Designing an antibody Fv against a DUF465 domain-containing protein

The site on this DUF465 domain-containing protein posed a problem of mixed chemistry. Its largely helical surface placed small hydrophobic patches among acidic and basic side chains, so a binder had to cover nonpolar atoms without stranding charges away from water. All structures and binding outcomes here were computed, not measured.

Target sequence: MSHTPHELAADFPEYAEKIQALKLSDAHFAKLSEAYHEVNRQVHRAETDVEPTGDAEIEALRRERVRLKDELFAILSK

Starting Fv: VH: EVKLLESGGGLVQPGGSQKLSCAASGFTLNEHFMSWVRQAPGKGLEWIGEILSIVGLLNYTPSLKDKFIISRDNAKNTLYLQMSKVRSEDTALYYCAREEYGKLDYWGQGTTLTVSS VL: DIVMTQAAFSNPVTLGTSASISCRSSKSLLGSDGDTDLYWYLQKPGQSPQLLIYQLSNRFSGVPDRFSSSGSGTDFTLRISRVEAEDVGVYYCAQLYNTPYTFGGGTKLEIK

Co-folded model of the target and the binder:
């Protein structure tokens, strides 16, 4: 698939070019981007998978997703 | 109050293995990026690696990745550093540190690993 | 890896005067976001490192305003006005944006 839920560029379409530039030139941004992609994958699996994931665990994943998204936006909006 | 307490150091024979622990209190360990850093006697600081919050991705200093495994037990709120094939140059004080918004803001007091010659 | 370079010793200083500690990085630490990911740590004798400055010039909580830091993308200076006896220790610069995170070799501050 060419697109997954909560891709960073999909969340911030107005910053699509800056996102690509930062992923290539800024290792810290690249690390945060990778973490955001992975937490999105983990939330998606927890919400759509038959495997048991506790409510507290799902909520912790969602909190981290928010945290990562906020940190990424703070960098993008400078 | 945020606290980090390292343990599990001591004397290890060359070629041996050791597992260090870092018990966290005052915060939930897997909600932060966590690092291991070491300091050889009379030397500076060397970053070993990190685990990225609940996401669980691992990064290591490339030259050290064959020697160390970072893991954690979220139920015990504890971070681990597993070492293998230790050598005399692995003698050091080992710290765990919490990362908060791009800074290593809290460090433990460290635990000393001594590799016998 | 980004190499952080410091002299091992500063010139000894008289209590109450100013000290400067220099650090150089092998690559620019200026990010596309305009922040410079340069950090300063103090390790007092027998203690673990403590954070002083984050992102070039921001003092961490509880750090006195006599500590300041400035620089370019590769050349950085920590300044300590009115040096006190408790400031004795080894000062490390570090970069924390690119893994592996790397530290300078440390600069020992000495009092005359």
């Amino acid at each position: 698939m060419s697109h997954t839920p909560h891709e960073l560029a999909a969340d911030f379409p107005e910053y699509a070019e800056k996102i690509q530039a930062l992923k290539l030139s800024d290792a810290h941004f690249a690390k945060l981007s990778e973490a955001y992609h992975e937490v999105n994958r983990q939330v998606h699996r927890a919400e759509t998978d038959v495997e048991p994931t506790g409510d507290a665990e799902i909520e912790a994943l969602r909190r981290e997703r928010v945290r990562l998204k906020d940190e990424l936006f703070a960098i993008l909006s400078k | 109050e945020v606290k980090l307490l390292e343990s599990g150091g001591g004397l290890v024979q060359p070629g041996g293995s050791q597992k260090l622990s870092c018990a966290a209190s005052g915060f939930t360990l897997n909600e932060h990026f966590m690092s291991w850093v070491r300091q050889a006697p009379g030397k500076g600081l060397e970053w070993i690696g990190e685990i990225l919050s609940i996401v669980g991705l691992l990064n290591y200093t490339p030259s050290l990745k064959d020697k160390f495994i970072i893991s954690r037990d979220n139920a015990k709120n504890t971070l681990y550093l597993q070492m293998s094939k230790v050598r005399s140059e692995d003698t050091a004080l080992y710290y765990c540190a919490r990362e908060e918004y791009g800074k290593l803001d809290y460090w433990g007091q460290g635990t000393t690993l001594t590799v016998s010659s | 890896d980004i190499v952080m370079t410091q002299a091992a010793f500063s010139n000894p200083v008289t209590l109450g005067t100013s000290a400067s500690i220099s650090c150089r990085s092998s690559k620019s630490l200026l990010g596309s976001d305009g922040d410079t990911d340069l950090y300063w740590y103090l390790q007092k004798p027998g203690q673990s490192p403590q954070l002083l400055i984050y992102q070039l010039s921001n003092r961490f909580s509880g750090v006195p305003d006599r500590f300041s830091s400035s620089g370019s993308g590769t050349d950085f200076t920590l300044r300590i006005s009115r040096v006190e006896a408790e400031d004795v220790g080894v000062y490390y610069c570090a970069q924390l944006y690119n893994t592996p995170y790397t530290f300078g070799g440390g600069t020992k501050l000495e009092i005359k």

Residues are numbered sequentially along each chain, not by an antibody convention. At the outset, the heavy-chain CDR-H2 loop lay against target residues from E34 to Q42 and from A60 to E64. Heavy-chain F33, E50 and E99 and light-chain Y101 gathered around target K31, while the light-chain CDR-L1 loop reached target L22, S25, I75 and K78. Each design was built on and compared with the template, the best sequence up to that point.

1. Heavy-chain S53Q + light-chain G31P was predicted to come out far behind the template. The serine, in CDR-H2, had hydrogen-bonded to target E64, whereas the CDR-L1 glycine had no lasting contact. The design could not be placed reliably on the target. Glutamine may have been too long, or proline may have distorted its loop.

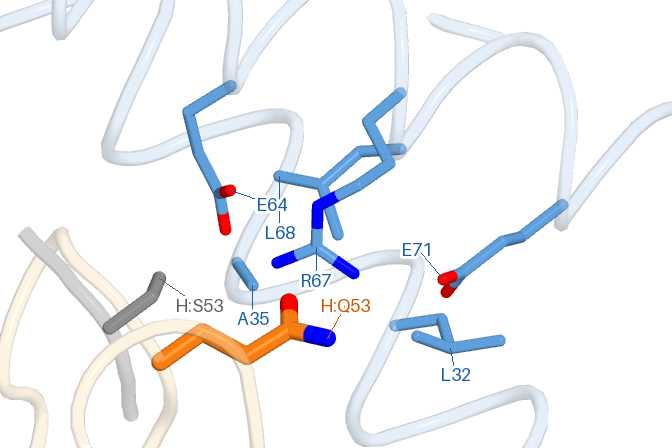
Heavy-chain S53Q near target E64, R67 and L68, with the old side chain in gray, the new one in orange and target residues in blue. Here and below, any dashes link polar atoms that lie close in one sampled model; the text follows the consensus of the predictions, so the two can differ.

2. Against the template, heavy-chain F33I + L57K was computed to be far worse. The CDR-H1 phenylalanine had covered target K31 and L32, and the CDR-H2 leucine had rested against target E34 and E38. Lysine might seem suited to those glutamates, but no dependable complex emerged. Losing either hydrophobic surface could have been responsible.

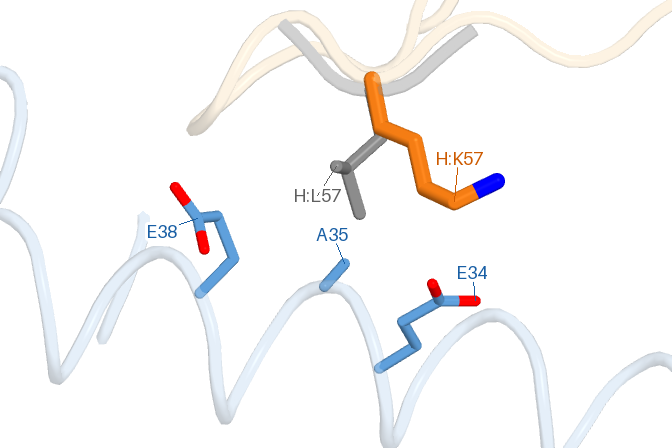
Heavy-chain L57K, overlaid on the earlier pose, near target E34, A35 and E38.

3. Heavy-chain V55T + light-chain D33S probably left the binder holding the target far less tightly, by the prediction. The valine had nestled against target A35, E38 and V39, with a backbone hydrogen bond to target Q42. The aspartate had touched target I75 and formed a salt bridge with target K78. Both a methyl group and a charge were removed, and the binding geometry became uncertain.

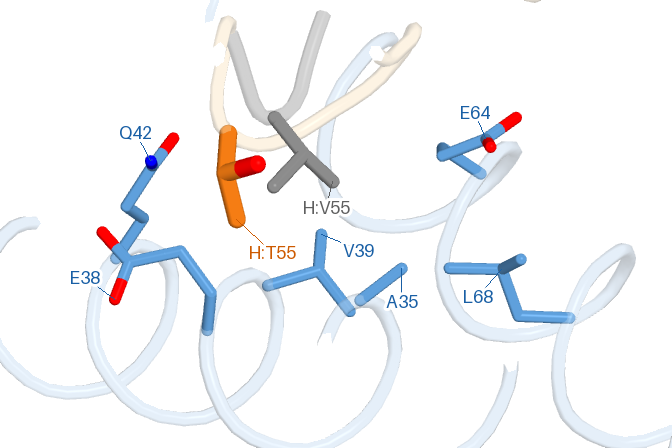
Heavy-chain V55T, overlaid on the earlier pose, near target A35, E38, V39 and Q42.

4. With light-chain D33L alone, the binder was expected to bind worse. Leucine removed a likely repulsion from target D26 and might have suited target I75, but it could not pair with target K78. No trustworthy pose was found. This CDR-L1 position apparently preferred aspartate, whether for its charge or its effect on loop shape.

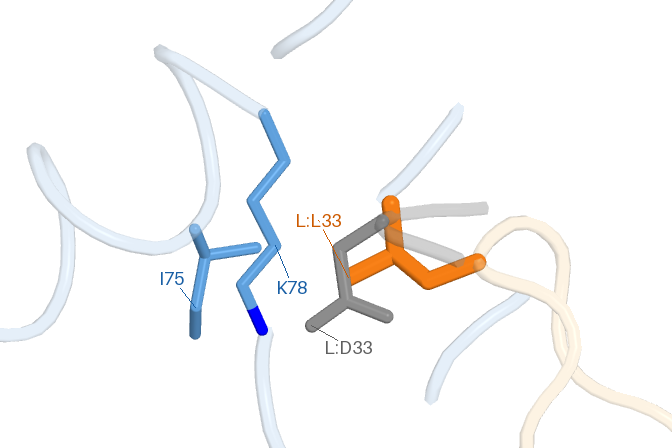
Light-chain D33L beside target I75 and K78.

5. Carrying heavy-chain N30I, the design was predicted to outbind the template. Neither asparagine nor isoleucine made a persistent target contact at this CDR-H1 position, so the contacts did not explain the gain. The substitution was carried forward.

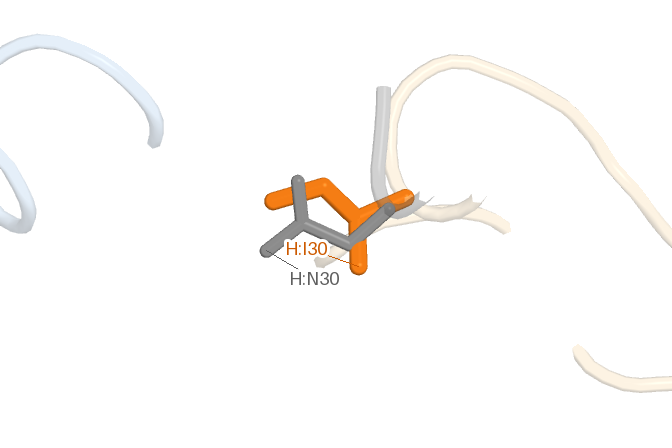
Heavy-chain N30I, with no target residue close enough to be drawn.

6. Adding heavy-chain F33W + V55T was computed to make binding far weaker. The substitutions enlarged the ring beside target K31 and L32 and put a hydroxyl where valine had met target A35, E38 and V39. The model could not settle on a complex. Threonine had now appeared in two poor designs, though never alone.

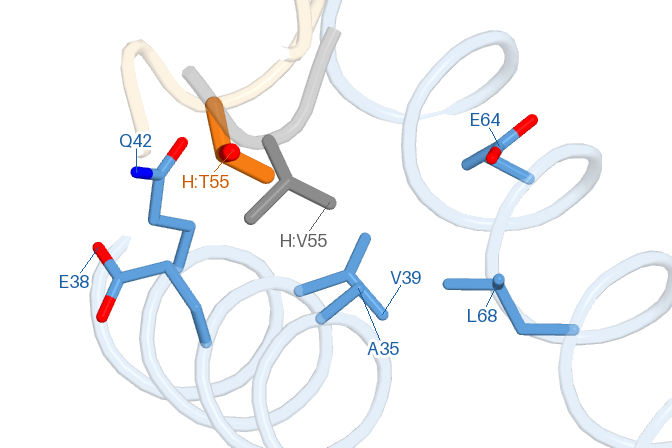
Heavy-chain V55T among target A35, E38, V39 and Q42.

7. Heavy-chain E31Q + E99R + G102T finished far behind the template in the prediction. Heavy-chain E31 had only grazed target E64 and R67, and the glycine target H28, but heavy-chain E99 in CDR-H3 had formed a salt bridge with target K31. No reliable pose remained. Placing arginine opposite lysine was a plausible cause, although the substitutions were not separated.

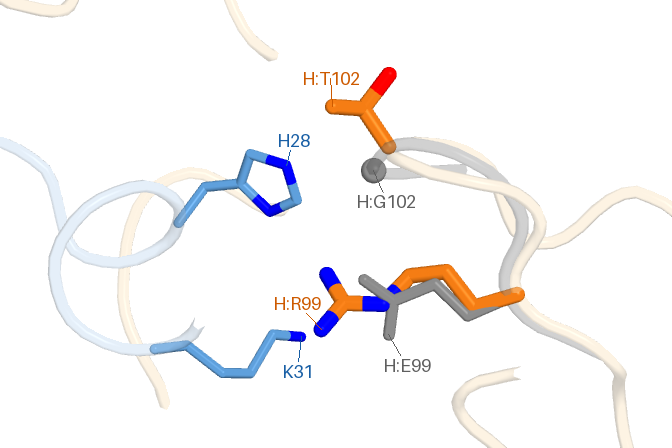
Heavy-chain E99R + G102T, overlaid on the earlier pose, near target H28 and K31.

8. Relative to the template, light-chain S32A + N98D was computed to be better. Serine had touched target L22 and hydrogen-bonded to target S25. Alanine kept the first contact and settled against target D26 with a backbone hydrogen bond, while the new CDR-L3 aspartate stayed against target A27. Light-chain Y97 also reached target D26. Light-chain D33 lost both its unfavorable approach to target D26 and its salt bridge with target K78, and heavy-chain V55 left target A35. A better fit around the target's D26 loop may have outweighed the losses, and both substitutions were kept.

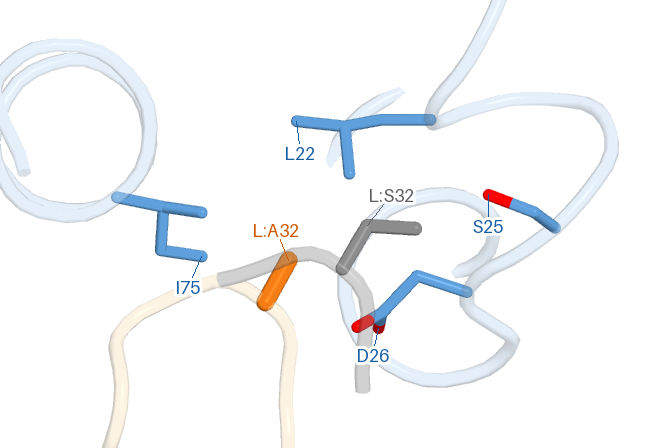
Light-chain S32A near target L22, S25 and D26.

9. Heavy-chain I54V + V55T was predicted to leave the binder attached far less tightly. The new valine still met target A60, L61 and E64, as isoleucine had. Threonine still met target E38 and V39, but the backbone hydrogen bond to target Q42 disappeared, as did the contact between light-chain Y97 and target D26. Threonine resembles valine in shape, so its polarity was the suspect: a hydroxyl is costly to bury without a partner.

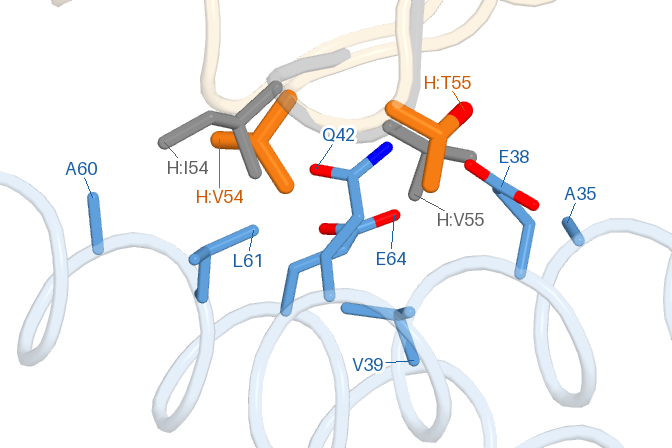
Heavy-chain I54V + V55T near target E38, V39, Q42, A60, L61 and E64.

10. Once heavy-chain V55D + light-chain Y97N was introduced, the binder was expected to bind far worse. Aspartate put a negative charge where valine had touched target E38 and V39, and asparagine removed the ring lying against target D26. The design had no well-defined pose. This fitted a need for a nonpolar residue at heavy-chain position 55, though the lost tyrosine could also have mattered.

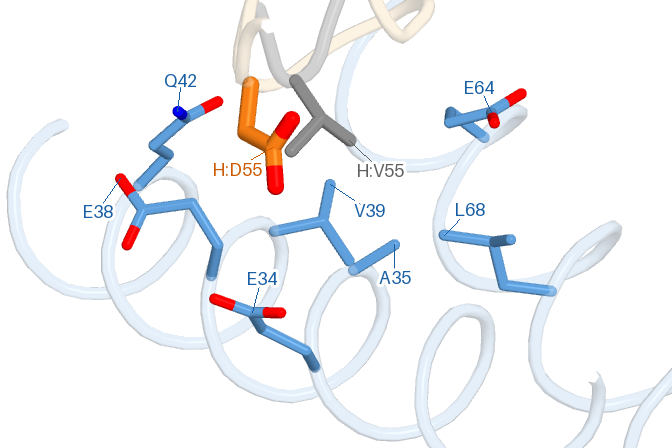
Heavy-chain V55D, overlaid on the earlier pose, near target E38, V39 and Q42.

11. With light-chain Y101K included, the design was predicted to underperform the template by a wide margin. This CDR-L3 tyrosine had hydrogen-bonded to target K31, and without it the complex could not be modelled with confidence. Lysine probably failed because it replaced a hydrogen-bond acceptor with a like charge.

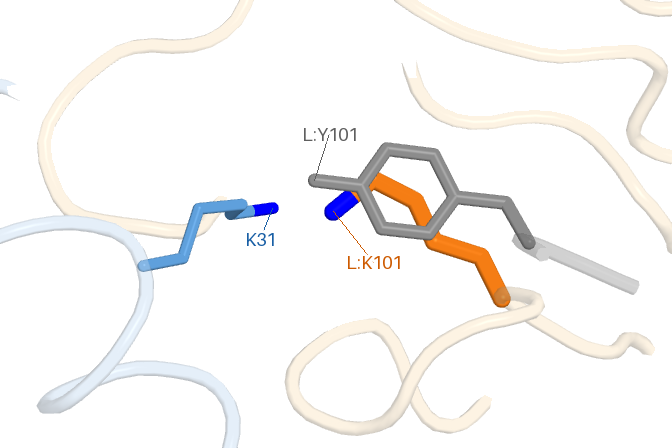
Light-chain Y101K beside target K31.

12. Adding heavy-chain E31N + F33W + I54V made the modelled binding tighter. Asparagine hydrogen-bonded to target R63, which glutamate had only skimmed. Tryptophan covered target K31 but no longer reached target L32, and valine retained target A60, L61 and E64. Elsewhere in the heavy chain, I30 gained target A60, V55 pressed closer to target Q42, and L57 exchanged target E38 for A35. Heavy-chain S53 lost its hydrogen bond to target E64, and heavy-chain L52 left target K31. All three substitutions were carried forward. Since heavy-chain F33W and I54V were tolerated here, their earlier partner V55T looked the likelier cause of those losses.

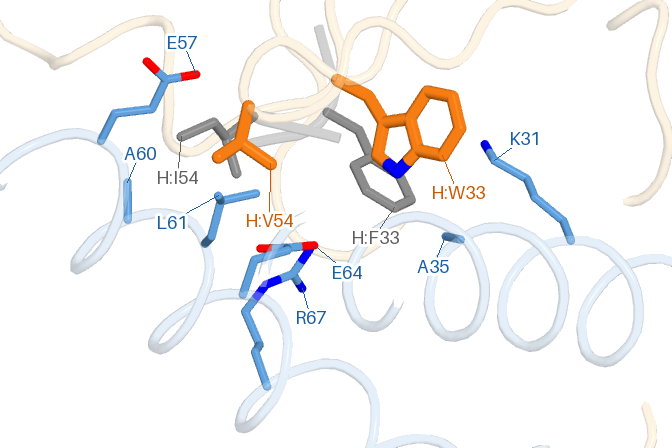
Heavy-chain I54V + F33W near target K31, A60, L61 and E64.

13. Tested alone, heavy-chain N31I was predicted to fall behind the template. Isoleucine could not reproduce asparagine's hydrogen bond to target R63 and merely brushed target E64. The result suggested that a polar partner for the arginine was worth more here than added hydrophobic surface.

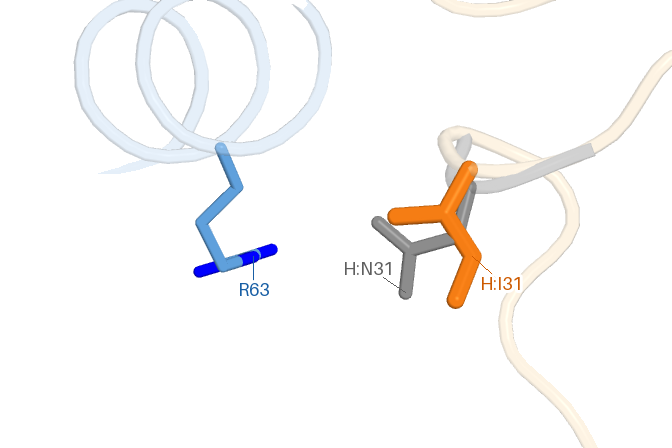
Heavy-chain N31I near target R63.

14. Compared with the template, heavy-chain W33K + L57H + Y101W was computed to be far worse. Lysine replaced the ring covering target K31, histidine replaced the leucine against target E34 and A35, and tryptophan enlarged a CDR-H3 residue only loosely associated with target R67 and E71. No credible pose resulted. Repulsion from target K31 was again a possible cause.

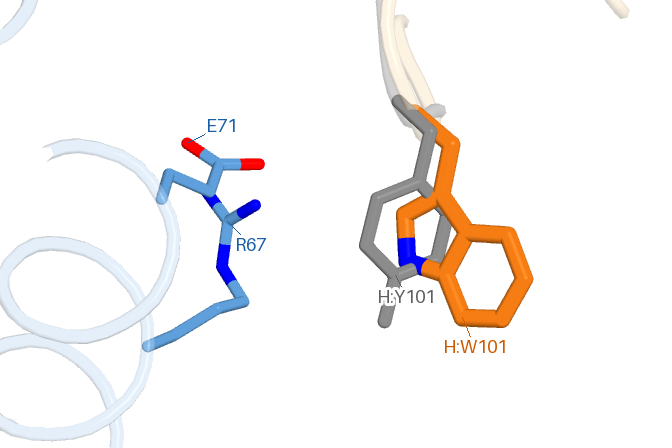
Heavy-chain Y101W, overlaid on the earlier pose, near target R67 and E71.

15. Heavy-chain I30F + L52D probably loosened binding greatly, according to the model. Isoleucine had rested against target A60, while leucine had lain on the fringe of target A35, V39 and E64. The design's placement was uncertain. The ring may have been too bulky, or the new charge ill-suited to nonpolar and acidic neighbors.

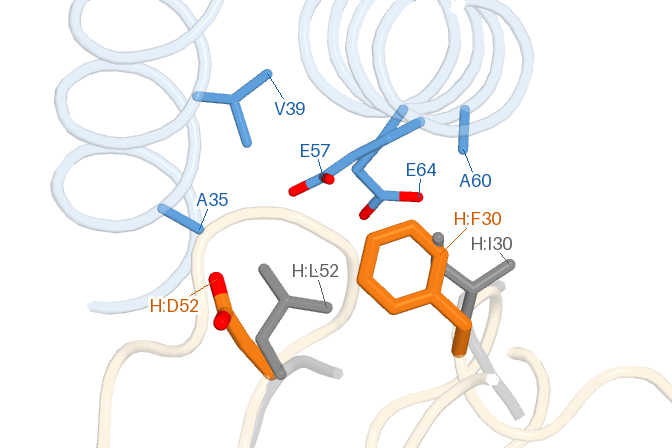
Heavy-chain L52D + I30F, overlaid on the earlier pose, near target A35, V39, A60 and E64.

16. When light-chain D33F + Y101W was made, the binder was expected to bind far worse. Aspartate had touched target I75, with a backbone hydrogen bond to target K78, but phenylalanine lay against target K18 and L22 instead. Tryptophan lost tyrosine's hydrogen bond to target K31, and light-chain A32 and Y97 lost bonds to target D26. Added contacts from heavy-chain E50 to target K31 and light-chain D35 to target K78 did not compensate. The larger rings seemed to have disturbed the light chain's fit.

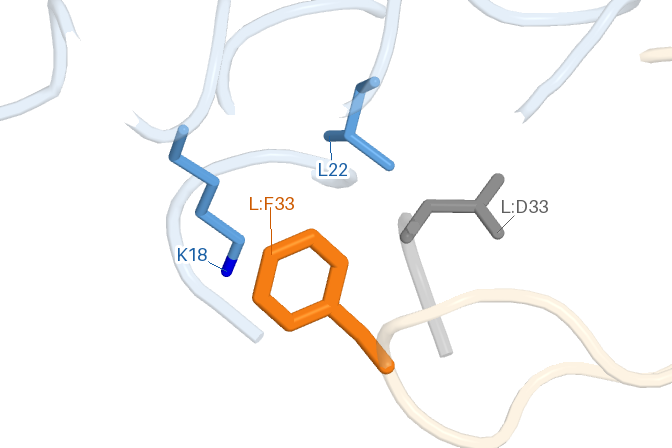
Light-chain D33F near target K18 and L22, with the old binder overlaid on the new pose.

17. With heavy-chain Y101G + light-chain D37Y, the design was predicted to outbind the template. Glycine gave up only glancing contacts with target R67 and E71. The CDR-L1 aspartate had made no lasting contact, whereas the new tyrosine lay against target H28 and hydrogen-bonded to it. That interaction plausibly helped, although neither substitution was tested alone. Both were kept, despite the loss of the salt bridge from heavy-chain E99 to target K31 and the contact from light-chain D33 to target I75.

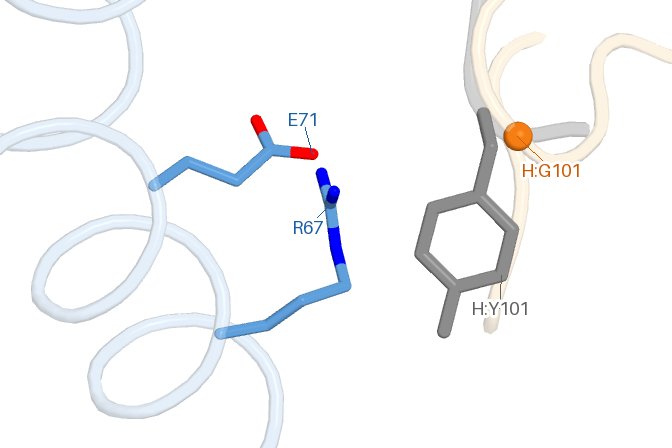
Heavy-chain Y101G near target R67 and E71.

Design 17 was the best overall, with a confidently modelled interface and predicted binding far better than the start. It carried heavy-chain N30I + E31N + F33W + I54V + Y101G and light-chain S32A + D37Y + N98D.

Final Fv: VH: EVKLLESGGGLVQPGGSQKLSCAASGFTLINHWMSWVRQAPGKGLEWIGEILSVVGLLNYTPSLKDKFIISRDNAKNTLYLQMSKVRSEDTALYYCAREEGGKLDYWGQGTTLTVSS VL: DIVMTQAAFSNPVTLGTSASISCRSSKSLLGADGDTYLYWYLQKPGQSPQLLIYQLSNRFSGVPDRFSSSGSGTDFTLRISRVEAEDVGVYYCAQLYDTPYTFGGGTKLEIK

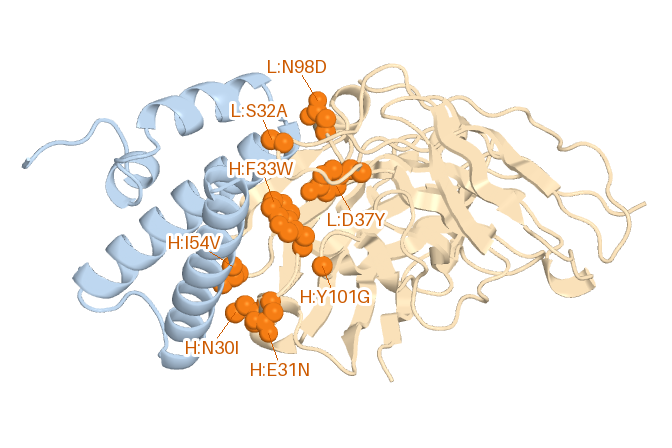
The final complex, with the target in pale blue, the binder in pale orange and side chains that differ from the start as orange spheres.

The predictions favored surrounding target K31 with an aromatic ring at heavy-chain 33, a carboxylate at heavy-chain E50 and the hydroxyl of light-chain Y101. Along the helices they favored aliphatic side chains: heavy-chain I30 and V54 at the target A60 and L61 patch, heavy-chain V55 against target E38, V39 and Q42, and heavy-chain L57 against target E34 and A35. Target R63 was better served by asparagine than by isoleucine at heavy-chain 31. Around target D26, A27 and H28, the favored light-chain arrangement combined a small A32 and an acidic D98 with Y37 and Y97, whose side chains supplied both packing and hydrogen bonds.

The predictions argued against positive charge near target K31, polar residues at heavy-chain 55, and replacing light-chain D33 or Y101. Many of these preferences rested on combined substitutions, so they supported the overall arrangement more firmly than any single residue.